# Side-chain replacements in a minibinder against RimP

The target is ribosome maturation factor RimP from Cytophagales, possibly a single domain of it.

Target sequence: MEVKTIVDELREKGRVCVLDGSGKPVELIVPEHFQDKDDSQAIFLLVDLFQIRALAGQFSEIALDIIEFATKPTVYTSWASDLLKKGPIHVEKVKFSILKKGFWNNIVFSFSRPLVVQHGKKEEAIGSVSEKFPLFQGEVKKLFLSAEGDVKIGE

Starting binder sequence: GPLLPEESLERVEREMERMAEEKGVDPALARFFLERFLERRGVFTDEEILEFFANVLEFLAEPN

The predicted pose of the binder on its target:
Amino acid sequence: MEVKTIVDELREKGRVCVLDGSGKPVELIVPEHFQDKDDSQAIFLLVDLFQIRALAGQFSEIALDIIEFATKPTVYTSWASDLLKKGPIHVEKVKFSILKKGFWNNIVFSFSRPLVVQHGKKEEAIGSVSEKFPLFQGEVKKLFLSAEGDVKIGE
Amino acid sequence: GPLLPEESLERVEREMERMAEEKGVDPALARFFLERFLERRGVFTDEEILEFFANVLEFLAEPN
């Protein structure tokens, strides 16, 4: 499937499930379509450091530098901002990641807004893509990172 | 007597340099973060600074 087809489905229905390059079902959700039945620990996908502000508040220079210098797929956990109205929040925390490049990043870039990602259901997939979804395979780094620069591994 | 603020800073900086060398993080990258954490003395205690820096070094050094 092409980026345009996935983005069109997101705009039309607010959700899309596809199989990644390993056959794993990946579901993308527009935050306004996120429901109580969805995973409260699902992850916001971002393309821009400025998008963090809407999720977790104004990040300090050192917090942003840590994210910028990351070279491996990483899921960040931080305290959710009061501005965050729609999407997954779990125990007052939000999870997010920046893919920086690749097919999945192109989807978020083309959609031009943060998207929620969770494990999907294979029977709901409408197609497949060749690139593996980096956050659903291997050893994904996990970091708690506060706006002030609190840094804790594995949270 | 008690350490002067400059002497305390030198001890924290030396310990951070030792931690970076032990983890084998690129010296320029380690220096970049070292300087940024030192600027946050007063926001965080020296103990917190050392802890957060150690966590950053571990994060930067870990293979994926």
């Amino acid at each position: 499937m092409e980026v345009k087809t996935i983005v069109d489905e997101l705009r039309e229905k607010g959700r899309v499930c596809v199989l990644d390059g390993s056959g794993k079902p990946v579901e993308l959700i527009v935050p306004e379509h996120f429901q109580d039945k969805d995973d409260s620990q699902a992850i916001f996908l971002l393309v821009d450091l400025f998008q963090i502000r809407a999720l977790a508040g104004q990040f300090s220079e050192i917090a942003l530098d840590i994210i910028e210098f990351a070279t491996k797929p990483t899921v960040y956990t931080s305290w959710a901002s009061d501005l965050l109205k729609k999407g997954p929040i779990h125990v007052e925390k939000v999870k997010f990641s920046i893919l920086k490049k690749g097919f999945w990043n192109n989807i978020v870039f083309s959609f031009s807004r943060p998207l929620v990602v969770q494990h999907g259901k294979k029977e709901e997939a409408i197609g497949s893509v060749s690139e593996k979804f980096p956050l659903f395979q291997g050893e994904v780094k996990k970091l708690f990172l506060s706006a002030e620069g609190d840094v804790k591994i594995g949270e | 007597g008690p350490l002067l603020p400059e002497e305390s800073l030198e001890r924290v900086e030396r310990e951070m340099e030792r931690m970076a060398e032990e983890k084998g993080v690129d010296p320029a990258l380690a220096r970049f973060f070292l300087e940024r954490f030192l600027e946050r003395r007063g926001v965080f205690t020296d103990e917190e600074i050392l802890e957060f820096f150690a966590n950053v070094l571990e994060f930067l050094a870990e293979p994926n």

All structures here are predicted, and every binding outcome is computed from them rather than measured.

## 1. Phe59→Tyr

Binder Phe59, in helix 3, lies against the target's Ile66, Ala70, Thr74, Lys141 and Leu143. The Phe59→Tyr mutant is predicted to bind worse than its parent, the starting design, which is kept. The mutant cannot be placed on the target with confidence. The added hydroxyl may be hard to accommodate in these largely nonpolar surroundings.

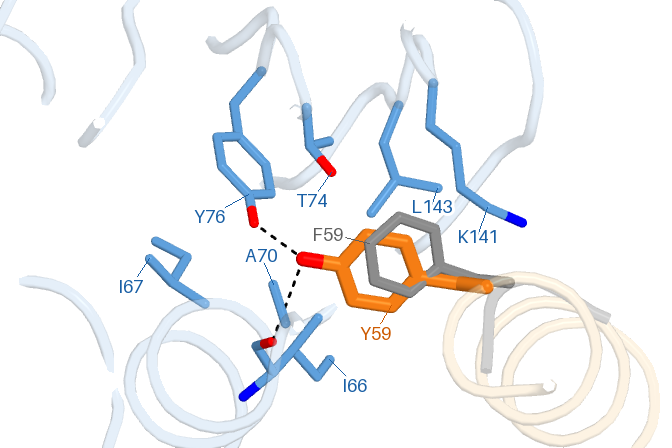
Phe59→Tyr near target Ile66, Ala70, Thr74, Lys141 and Leu143, with the old side chain gray, the new one orange and target residues blue. In every panel, a dashed line is a polar contact in that particular model; the discussion ignores those that don't recur across predictions.

## 2. Arg36→Lys, Phe44→Leu

In binder helix 2, Arg36 forms a salt bridge with target Asp65 and touches Ile62. Loop residue Phe44 rests on target Glu148 and Gly149. Together, the replacements are predicted to be highly beneficial, and this mutant becomes the parent.

Lys36 keeps the old contacts and also pairs with target Glu61. Leu44 makes no lasting contact, while binder Leu60 now meets target Phe69. One amine serving both carboxylates may help, but the replacements' contributions cannot be separated.

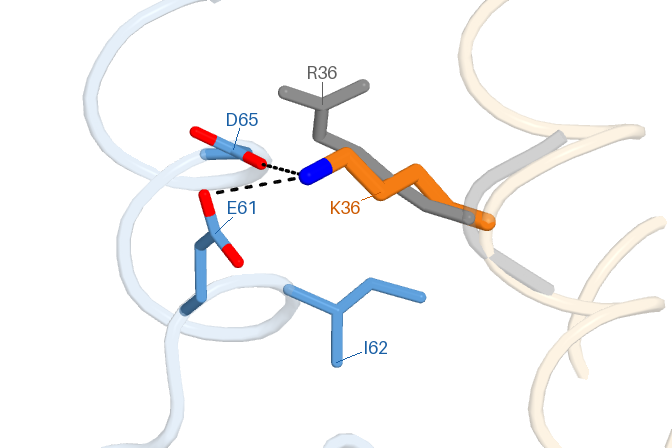
Arg36→Lys beside target Glu61, Ile62 and Asp65.

## 3. Phe33→Tyr, Phe52→Glu, Asn55→Glu

Binder Phe33 contacts target Asp65, Ile66 and Phe69, and Phe52 covers target Asp150 and Val151. Asn55 hydrogen-bonds to the target's Val151 backbone and touches Val151 and Ile153. Set against the parent, this mutant is a far weaker predicted binder and is discarded.

No reliable pose emerges. New carboxylates near target Asp150 could be repelled, and glutamate cannot donate a hydrogen bond as asparagine does, although the tyrosine may also contribute.

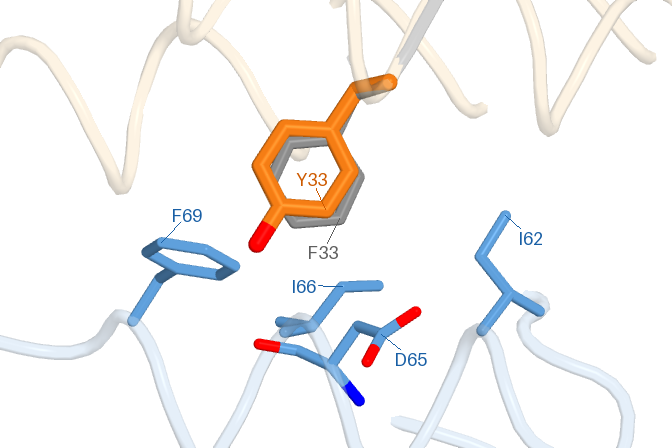
Phe33→Tyr, with the mutant laid onto the parent's pose, near target Ile62, Asp65, Ile66 and Phe69.

## 4. Phe52→Met, Glu58→Met

Both binder positions are in helix 3, with Phe52 against target Asp150 and Val151 and Glu58 against target Ile153. For predicted binding, the double replacement is very harmful, and the parent stays. The mutant's placement is uncertain, so no contacts are available to explain the loss.

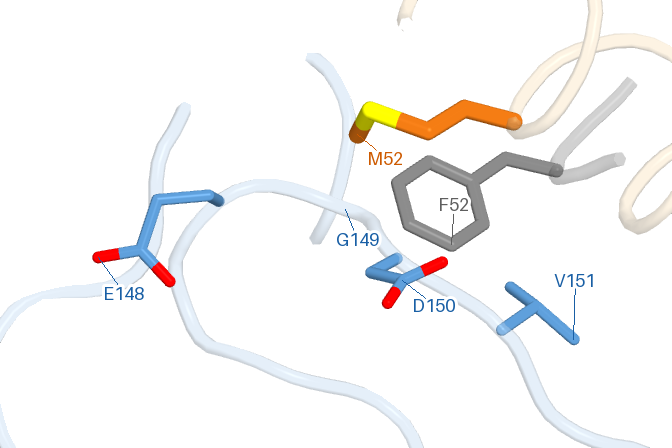
Phe52→Met beside target Glu148, Gly149, Asp150 and Val151.

## 5. Glu48→Arg, Phe52→Asn, Leu60→Phe

Along binder helix 3, Glu48 has no persistent partner, Phe52 covers target Asp150 and Val151, and Leu60 touches target Phe69. The modeled complex suggests that these replacements tighten binding, and all three pass into the new parent.

Arg48 forms a salt bridge with target Asp150, Asn52 hydrogen-bonds to the target's Gly149 backbone, and Phe60 reaches target Ile66 as well as Phe69. Better polar complementarity and fuller packing plausibly outweigh the losses, which include hydrogen bonds from binder Arg40 to target Glu148 and from binder Ala61 to target Lys141.

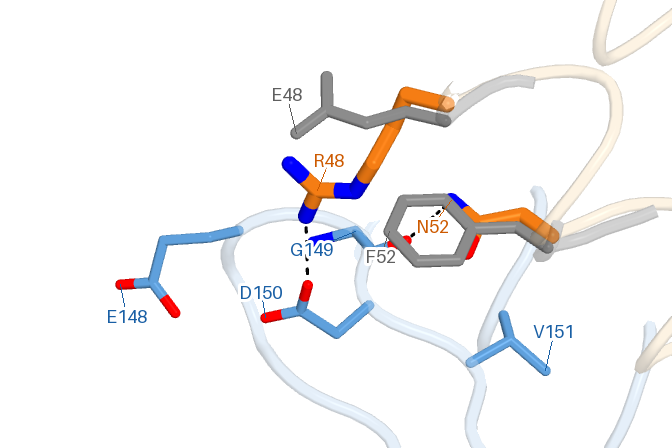
Phe52→Asn and Glu48→Arg beside target Glu148, Gly149, Asp150 and Val151.

## 6. Phe32→Leu, Phe37→Ile, Asn52→Glu

Binder Phe32 lies against target Asp65 and Phe69, Phe37 rests on target Ile62, and Asn52 bonds to the target's Gly149 backbone. For this mutant, the predicted interface binds far worse, so the parent is retained.

Leu32 keeps only Phe69, Ile37 scarcely reaches Ile62, and Glu52 only grazes Gly149. Binder Phe33 also loses target Phe69. Thinner packing and an acid near target Asp150 are both plausible causes.

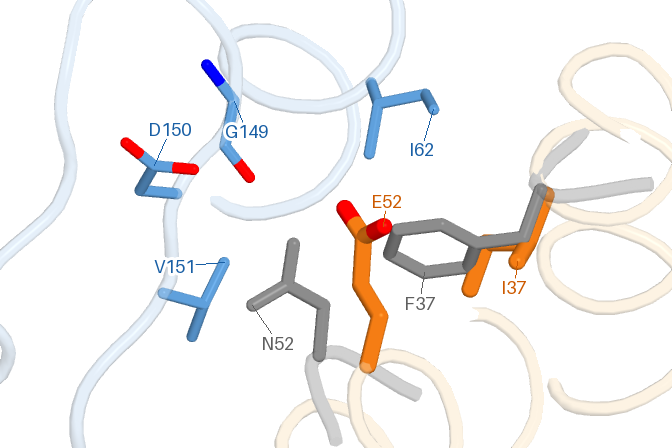
Asn52→Glu and Phe37→Ile with target Ile62, Gly149, Asp150 and Val151.

## 7. Val56→Gly, Phe59→Trp, Pro63→Leu

Binder Val56 contacts target Ile66 and Val151, Phe59 occupies its site between target Ile66 and Leu143, and loop residue Pro63 brushes target Lys72. The combination is predicted to be strongly detrimental and is not kept.

Gly56 retains just a trace of contact with Val151. Trp59 gains target Ile153 but loses Thr74 and Lys141, and Leu63 makes a backbone hydrogen bond to target Thr71. Glycine removes packing and tends to destabilize helices, while tryptophan may be too bulky here.

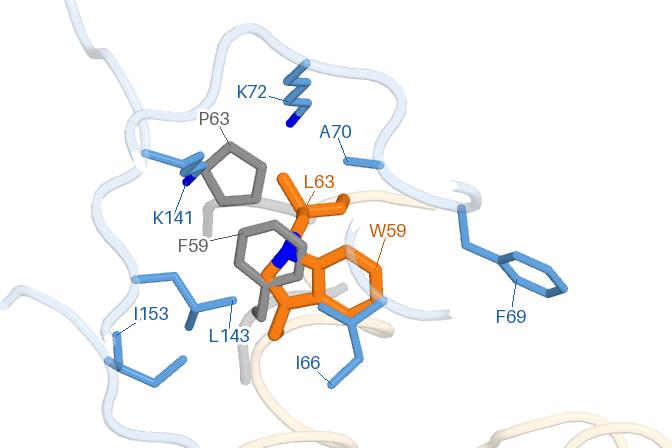
Phe59→Trp and Pro63→Leu among target Ile66, Ala70, Lys72, Lys141, Leu143 and Ile153.

## 8. Phe59→Val

In the parent, binder Phe59 touches target Ile66, Ala70, Thr74, Lys141 and Leu143, and its backbone hydrogen-bonds to Lys141. The valine mutant is modeled as a far weaker binder, and phenylalanine stays.

Val59 loses Ile66 and the Lys141 hydrogen bond, and its backbone bonds to target Thr71 and Lys72 instead. This single replacement suggests that a small nonpolar side chain cannot fill the site.

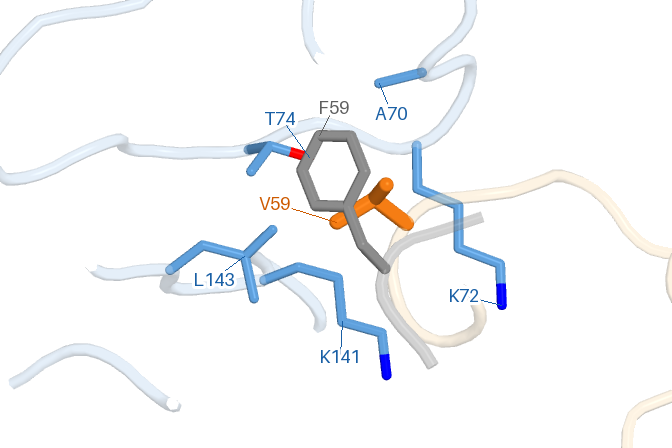
Phe59→Val, with the parent laid onto the new pose, near target Ala70, Lys72, Thr74, Lys141 and Leu143.

## 9. Leu44→Met

Leu44, in the loop between binder helices 2 and 3, has no consistent target contact. Methionine here is beneficial for predicted binding, and the mutant becomes the parent.

Met44 settles against target Gly149. Binder Arg40 regains its hydrogen bond to the target's Glu148 backbone, and Asn52 trades its Gly149 bond for one to target Asp150. The longer, flexible side chain probably reaches a surface that leucine misses.

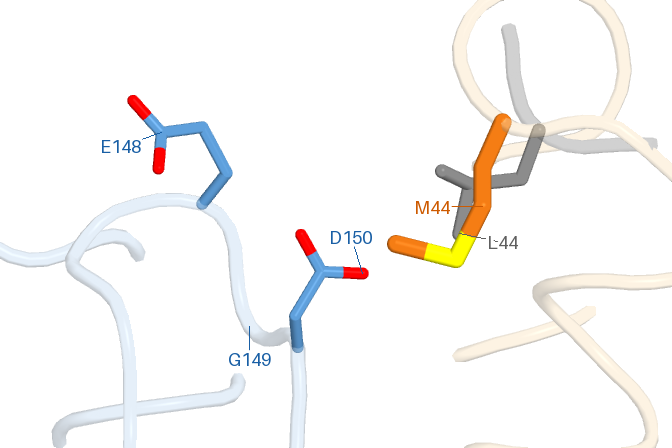
Leu44→Met beside target Glu148, Gly149 and Asp150.

## 10. Phe32→Met, Leu57→Ala

Binder Phe32 contacts target Asp65 and Phe69, whereas Leu57, in helix 3, has no regular partner on the target. The model suggests that the pair leaves binding about the same, and the parent is kept.

Met32 preserves both contacts, although binder Phe33 loses Phe69, and Ala57 remains unengaged. An aromatic ring appears dispensable at position 32.

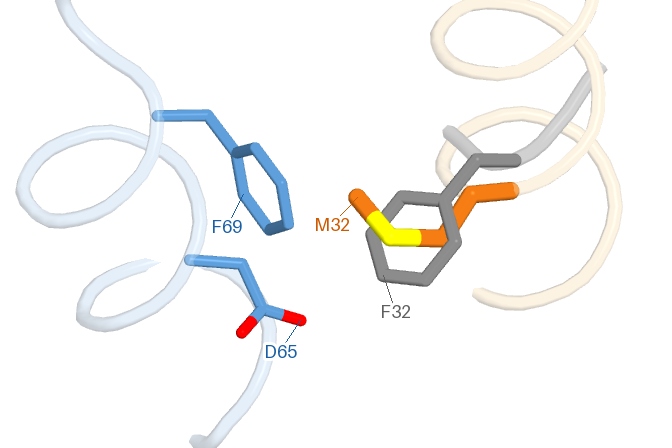
Phe32→Met against target Asp65 and Phe69.

## 11. Pro5→Ser, Glu6→Pro, Phe32→Met

Pro5 and Glu6 sit in the binder's N-terminal loop without lasting target contacts, while Phe32 touches target Asp65 and Phe69. The mutant is predicted to bind much as the parent does and is not adopted.

The new loop residues stay out of the interface, and Met32 touches only Phe69. Binder Phe33 loses Phe69 and Arg40 loses its hydrogen bond to target Glu148, apparently at little cost.

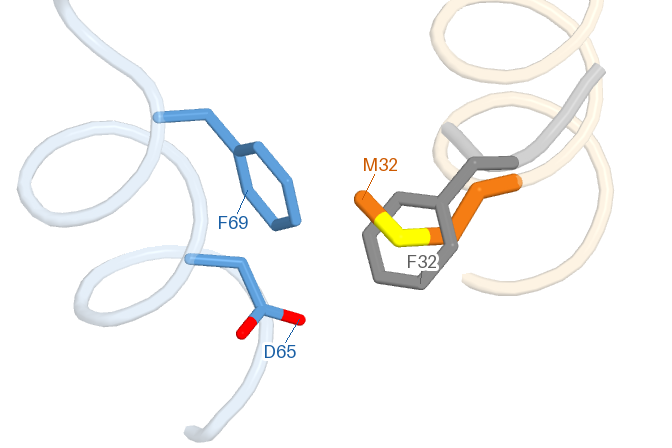
Phe32→Met near target Asp65 and Phe69.

## 12. Phe59→Leu, Glu62→Trp

Binder Phe59 spans target Ile66, Ala70, Thr74, Lys141 and Leu143, and loop residue Glu62 forms a salt bridge with target Lys72. These replacements are predicted to be very detrimental, and the parent stands.

Leu59 holds only Lys141 and Leu143, and Trp62 hardly meets Lys72. Underfilling at position 59 would agree with the valine mutant, but the lost charge pair may matter too.

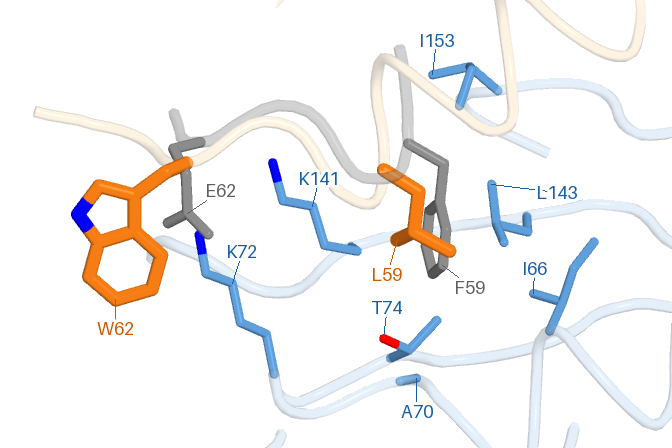
Phe59→Leu and Glu62→Trp among target Ile66, Ala70, Lys72, Thr74, Lys141 and Leu143.

## 13. Glu13→Arg, Leu57→Ala

Neither Glu13, in binder helix 1, nor Leu57 engages the target consistently. The mutant is a roughly equivalent predicted binder, so the parent is unchanged. The new residues make no stable contacts either, which probably explains why even a charge reversal is tolerated.

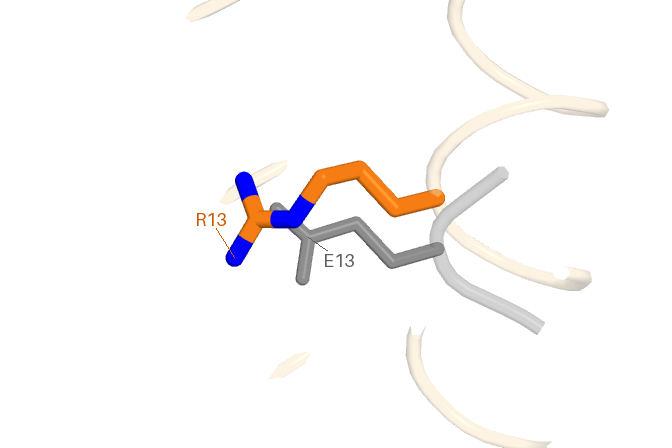
Glu13→Arg, with no target residue close enough to draw.

## 14. Phe53→Tyr

Phe53 belongs to binder helix 3 but has no persistent target contact. For predicted binding, the replacement is inconsequential, and it is not carried forward. Tyr53 also stays off the target. The same chemical change is unfavorable at position 59, so the cost of a hydroxyl seems to depend on its surroundings.

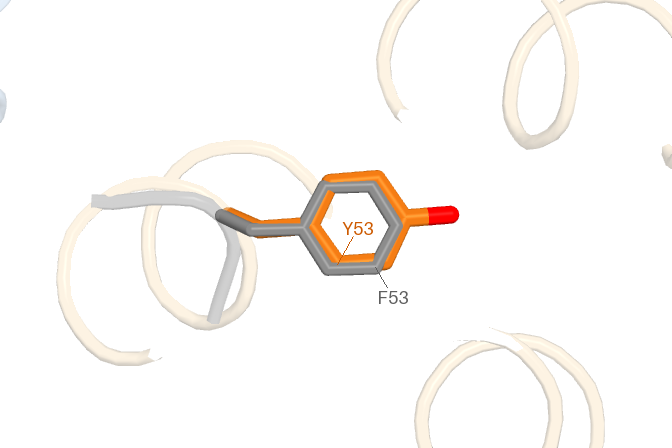
Phe53→Tyr, with no target residue near enough to show.

## 15. Phe32→Met, Arg40→Leu, Leu57→Ala

Binder Phe32 touches target Asp65 and Phe69, Arg40 in helix 2 hydrogen-bonds to the target's Glu148 backbone, and Leu57 has no steady partner. The modeled complex suggests little change in binding, and the parent remains.

Met32 keeps both contacts, Ala57 makes none, and Leu40 rests on target Ile62. Mutant 10 differs only in retaining Arg40 and fares similarly, so the hydrogen bond appears either minor or replaceable by nonpolar contact.

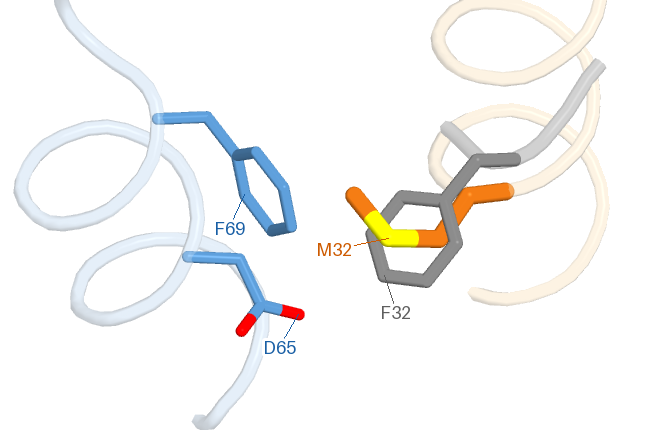
Phe32→Met beside target Asp65 and Phe69.

## 16. Phe32→Tyr, Phe33→Met, Phe60→Ile

Binder Phe32 and Phe33 lie over target Asp65 and Phe69. Phe33 also reaches target Ile66, and Phe60 touches Phe69. The mutant's computed interface binds far worse, and it is dropped.

Tyr32 adds a hydrogen bond to Asp65, but binder Lys36 loses its salt bridge there. Met33 exchanges Asp65 and Ile66 for target Ile62, and Ile60 leaves Phe69, merely brushing target Lys141. The new hydrogen bond apparently cannot offset the disrupted packing and charge pairing.

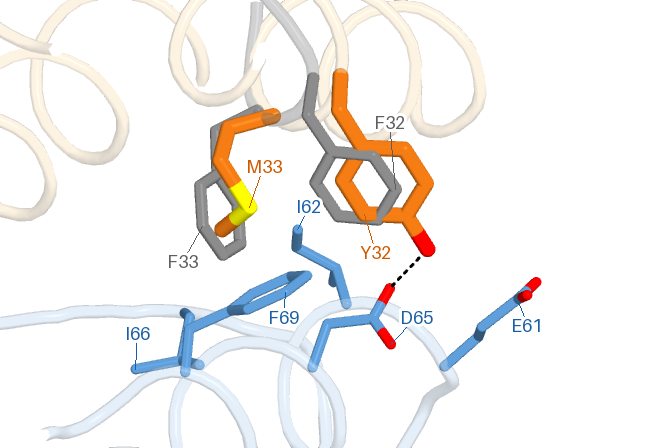
Phe33→Met and Phe32→Tyr along target Glu61, Ile62, Asp65, Ile66 and Phe69.

## 17. Lys36→Arg, Arg48→Glu, Asn64→Glu

Binder Lys36 pairs with target Glu61 and Asp65 and touches Ile62, Arg48 pairs with target Asp150, and C-terminal Asn64 makes no lasting contact. The replacements are predicted to be detrimental, so the parent is retained.

Arg36 reproduces the lysine's contacts, and neither glutamate engages the target. The Asp150 salt bridge disappears, along with binder Asn52's hydrogen bond to that residue. This points toward the charge reversal at position 48, without isolating it.

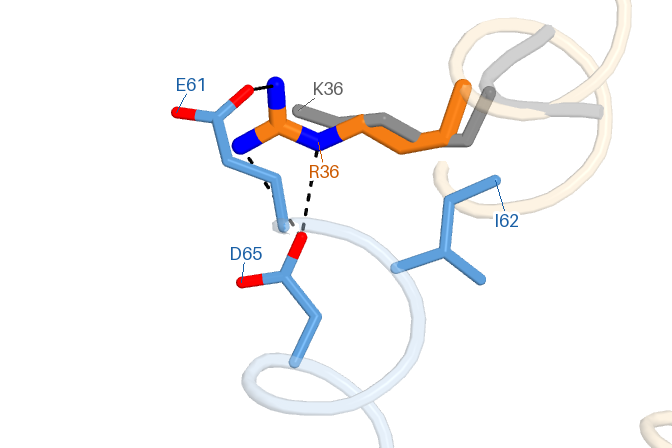
Lys36→Arg beside target Glu61, Ile62 and Asp65.

## 18. Phe32→Met, Arg40→Leu, Thr45→Ser

Binder Phe32 contacts target Asp65 and Phe69, Arg40 bonds to the target's Glu148 backbone, and loop residue Thr45 has no regular partner. The mutant is about equivalent to the parent in predicted binding and is set aside.

Met32 keeps both contacts, Leu40 again finds target Ile62, and Ser45 stays unengaged. The result supports the tolerance already seen at positions 32 and 40.

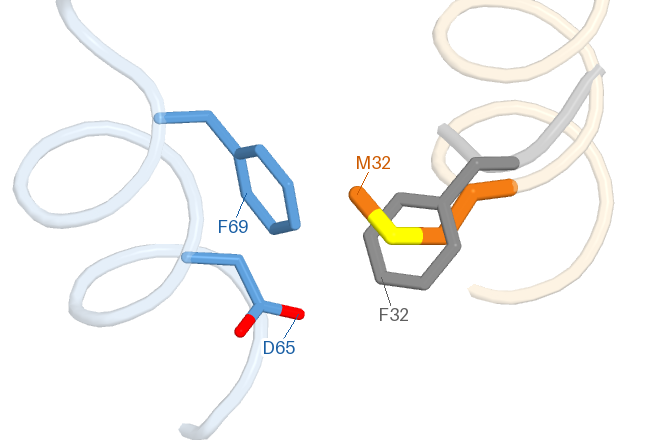
Phe32→Met alongside target Asp65 and Phe69.

## 19. Asn52→Phe

Binder Asn52 lies against target Asp150 and hydrogen-bonds to it and to the Val151 backbone. For predicted binding, restoring the original phenylalanine is very harmful, and asparagine stays.

Phe52 still touches Asp150 but forms neither hydrogen bond, and binder Asn55 loses target Ile153. In this parent, the site appears to favor a small, neutral hydrogen-bonding group over a nonpolar ring.

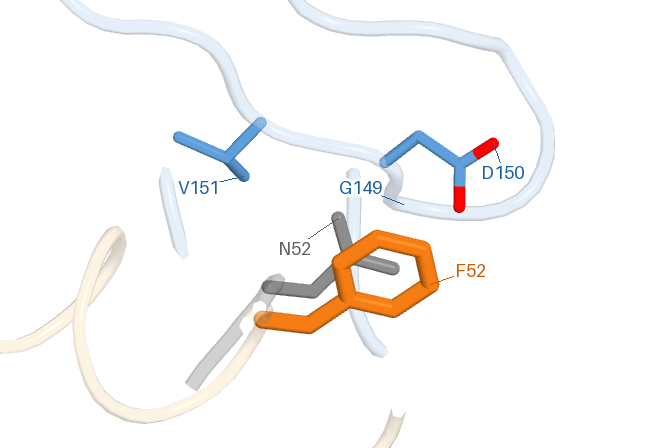
Asn52→Phe beside target Gly149, Asp150 and Val151.

## The best design and what the target favors

Mutant 9 is the best design overall. It carries Arg36→Lys, Phe44→Met, Glu48→Arg, Phe52→Asn and Leu60→Phe, has a confidently modeled interface, and is predicted to bind far better than the start.

Final binder sequence: GPLLPEESLERVEREMERMAEEKGVDPALARFFLEKFLERRGVMTDERILENFANVLEFFAEPN

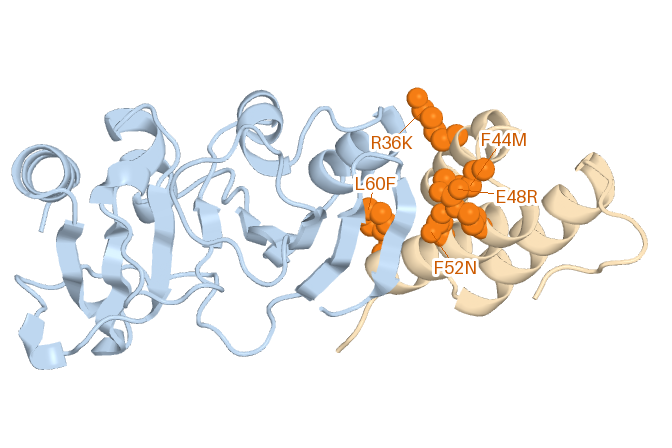
The final complex, with the target pale blue, the binder pale orange and side chains that differ from the start as orange spheres.

The predictions favor a nonpolar center formed by binder helices 2 and 3. Phe59 is preferred in the site lined by target Ile66, Ala70, Thr74, Lys141 and Leu143, where tyrosine and valine each fare worse alone. Binder Phe33, Phe37, Val56 and Phe60 cover target Ile62, Ile66, Phe69 and Val151, although the evidence for keeping them comes only from combined replacements.

Around this center, the predictions favor complementary polar groups: positive side chains at binder position 36 for target Glu61 and Asp65 and at 48 for Asp150, and asparagine at 52 for Asp150 and the Val151 backbone. The best design also keeps Asn55 bonded to that backbone and Glu62 paired with target Lys72. Methionine is preferred to leucine at binder position 44, against target Gly149.

Binder position 32 tolerates methionine and position 40 leucine, and the tested replacements at 5, 6, 13, 45, 53 and 57 make little predicted difference. The models argue against resizing Phe59, thinning the nonpolar center, returning a ring to position 52, or placing acids near target Asp150.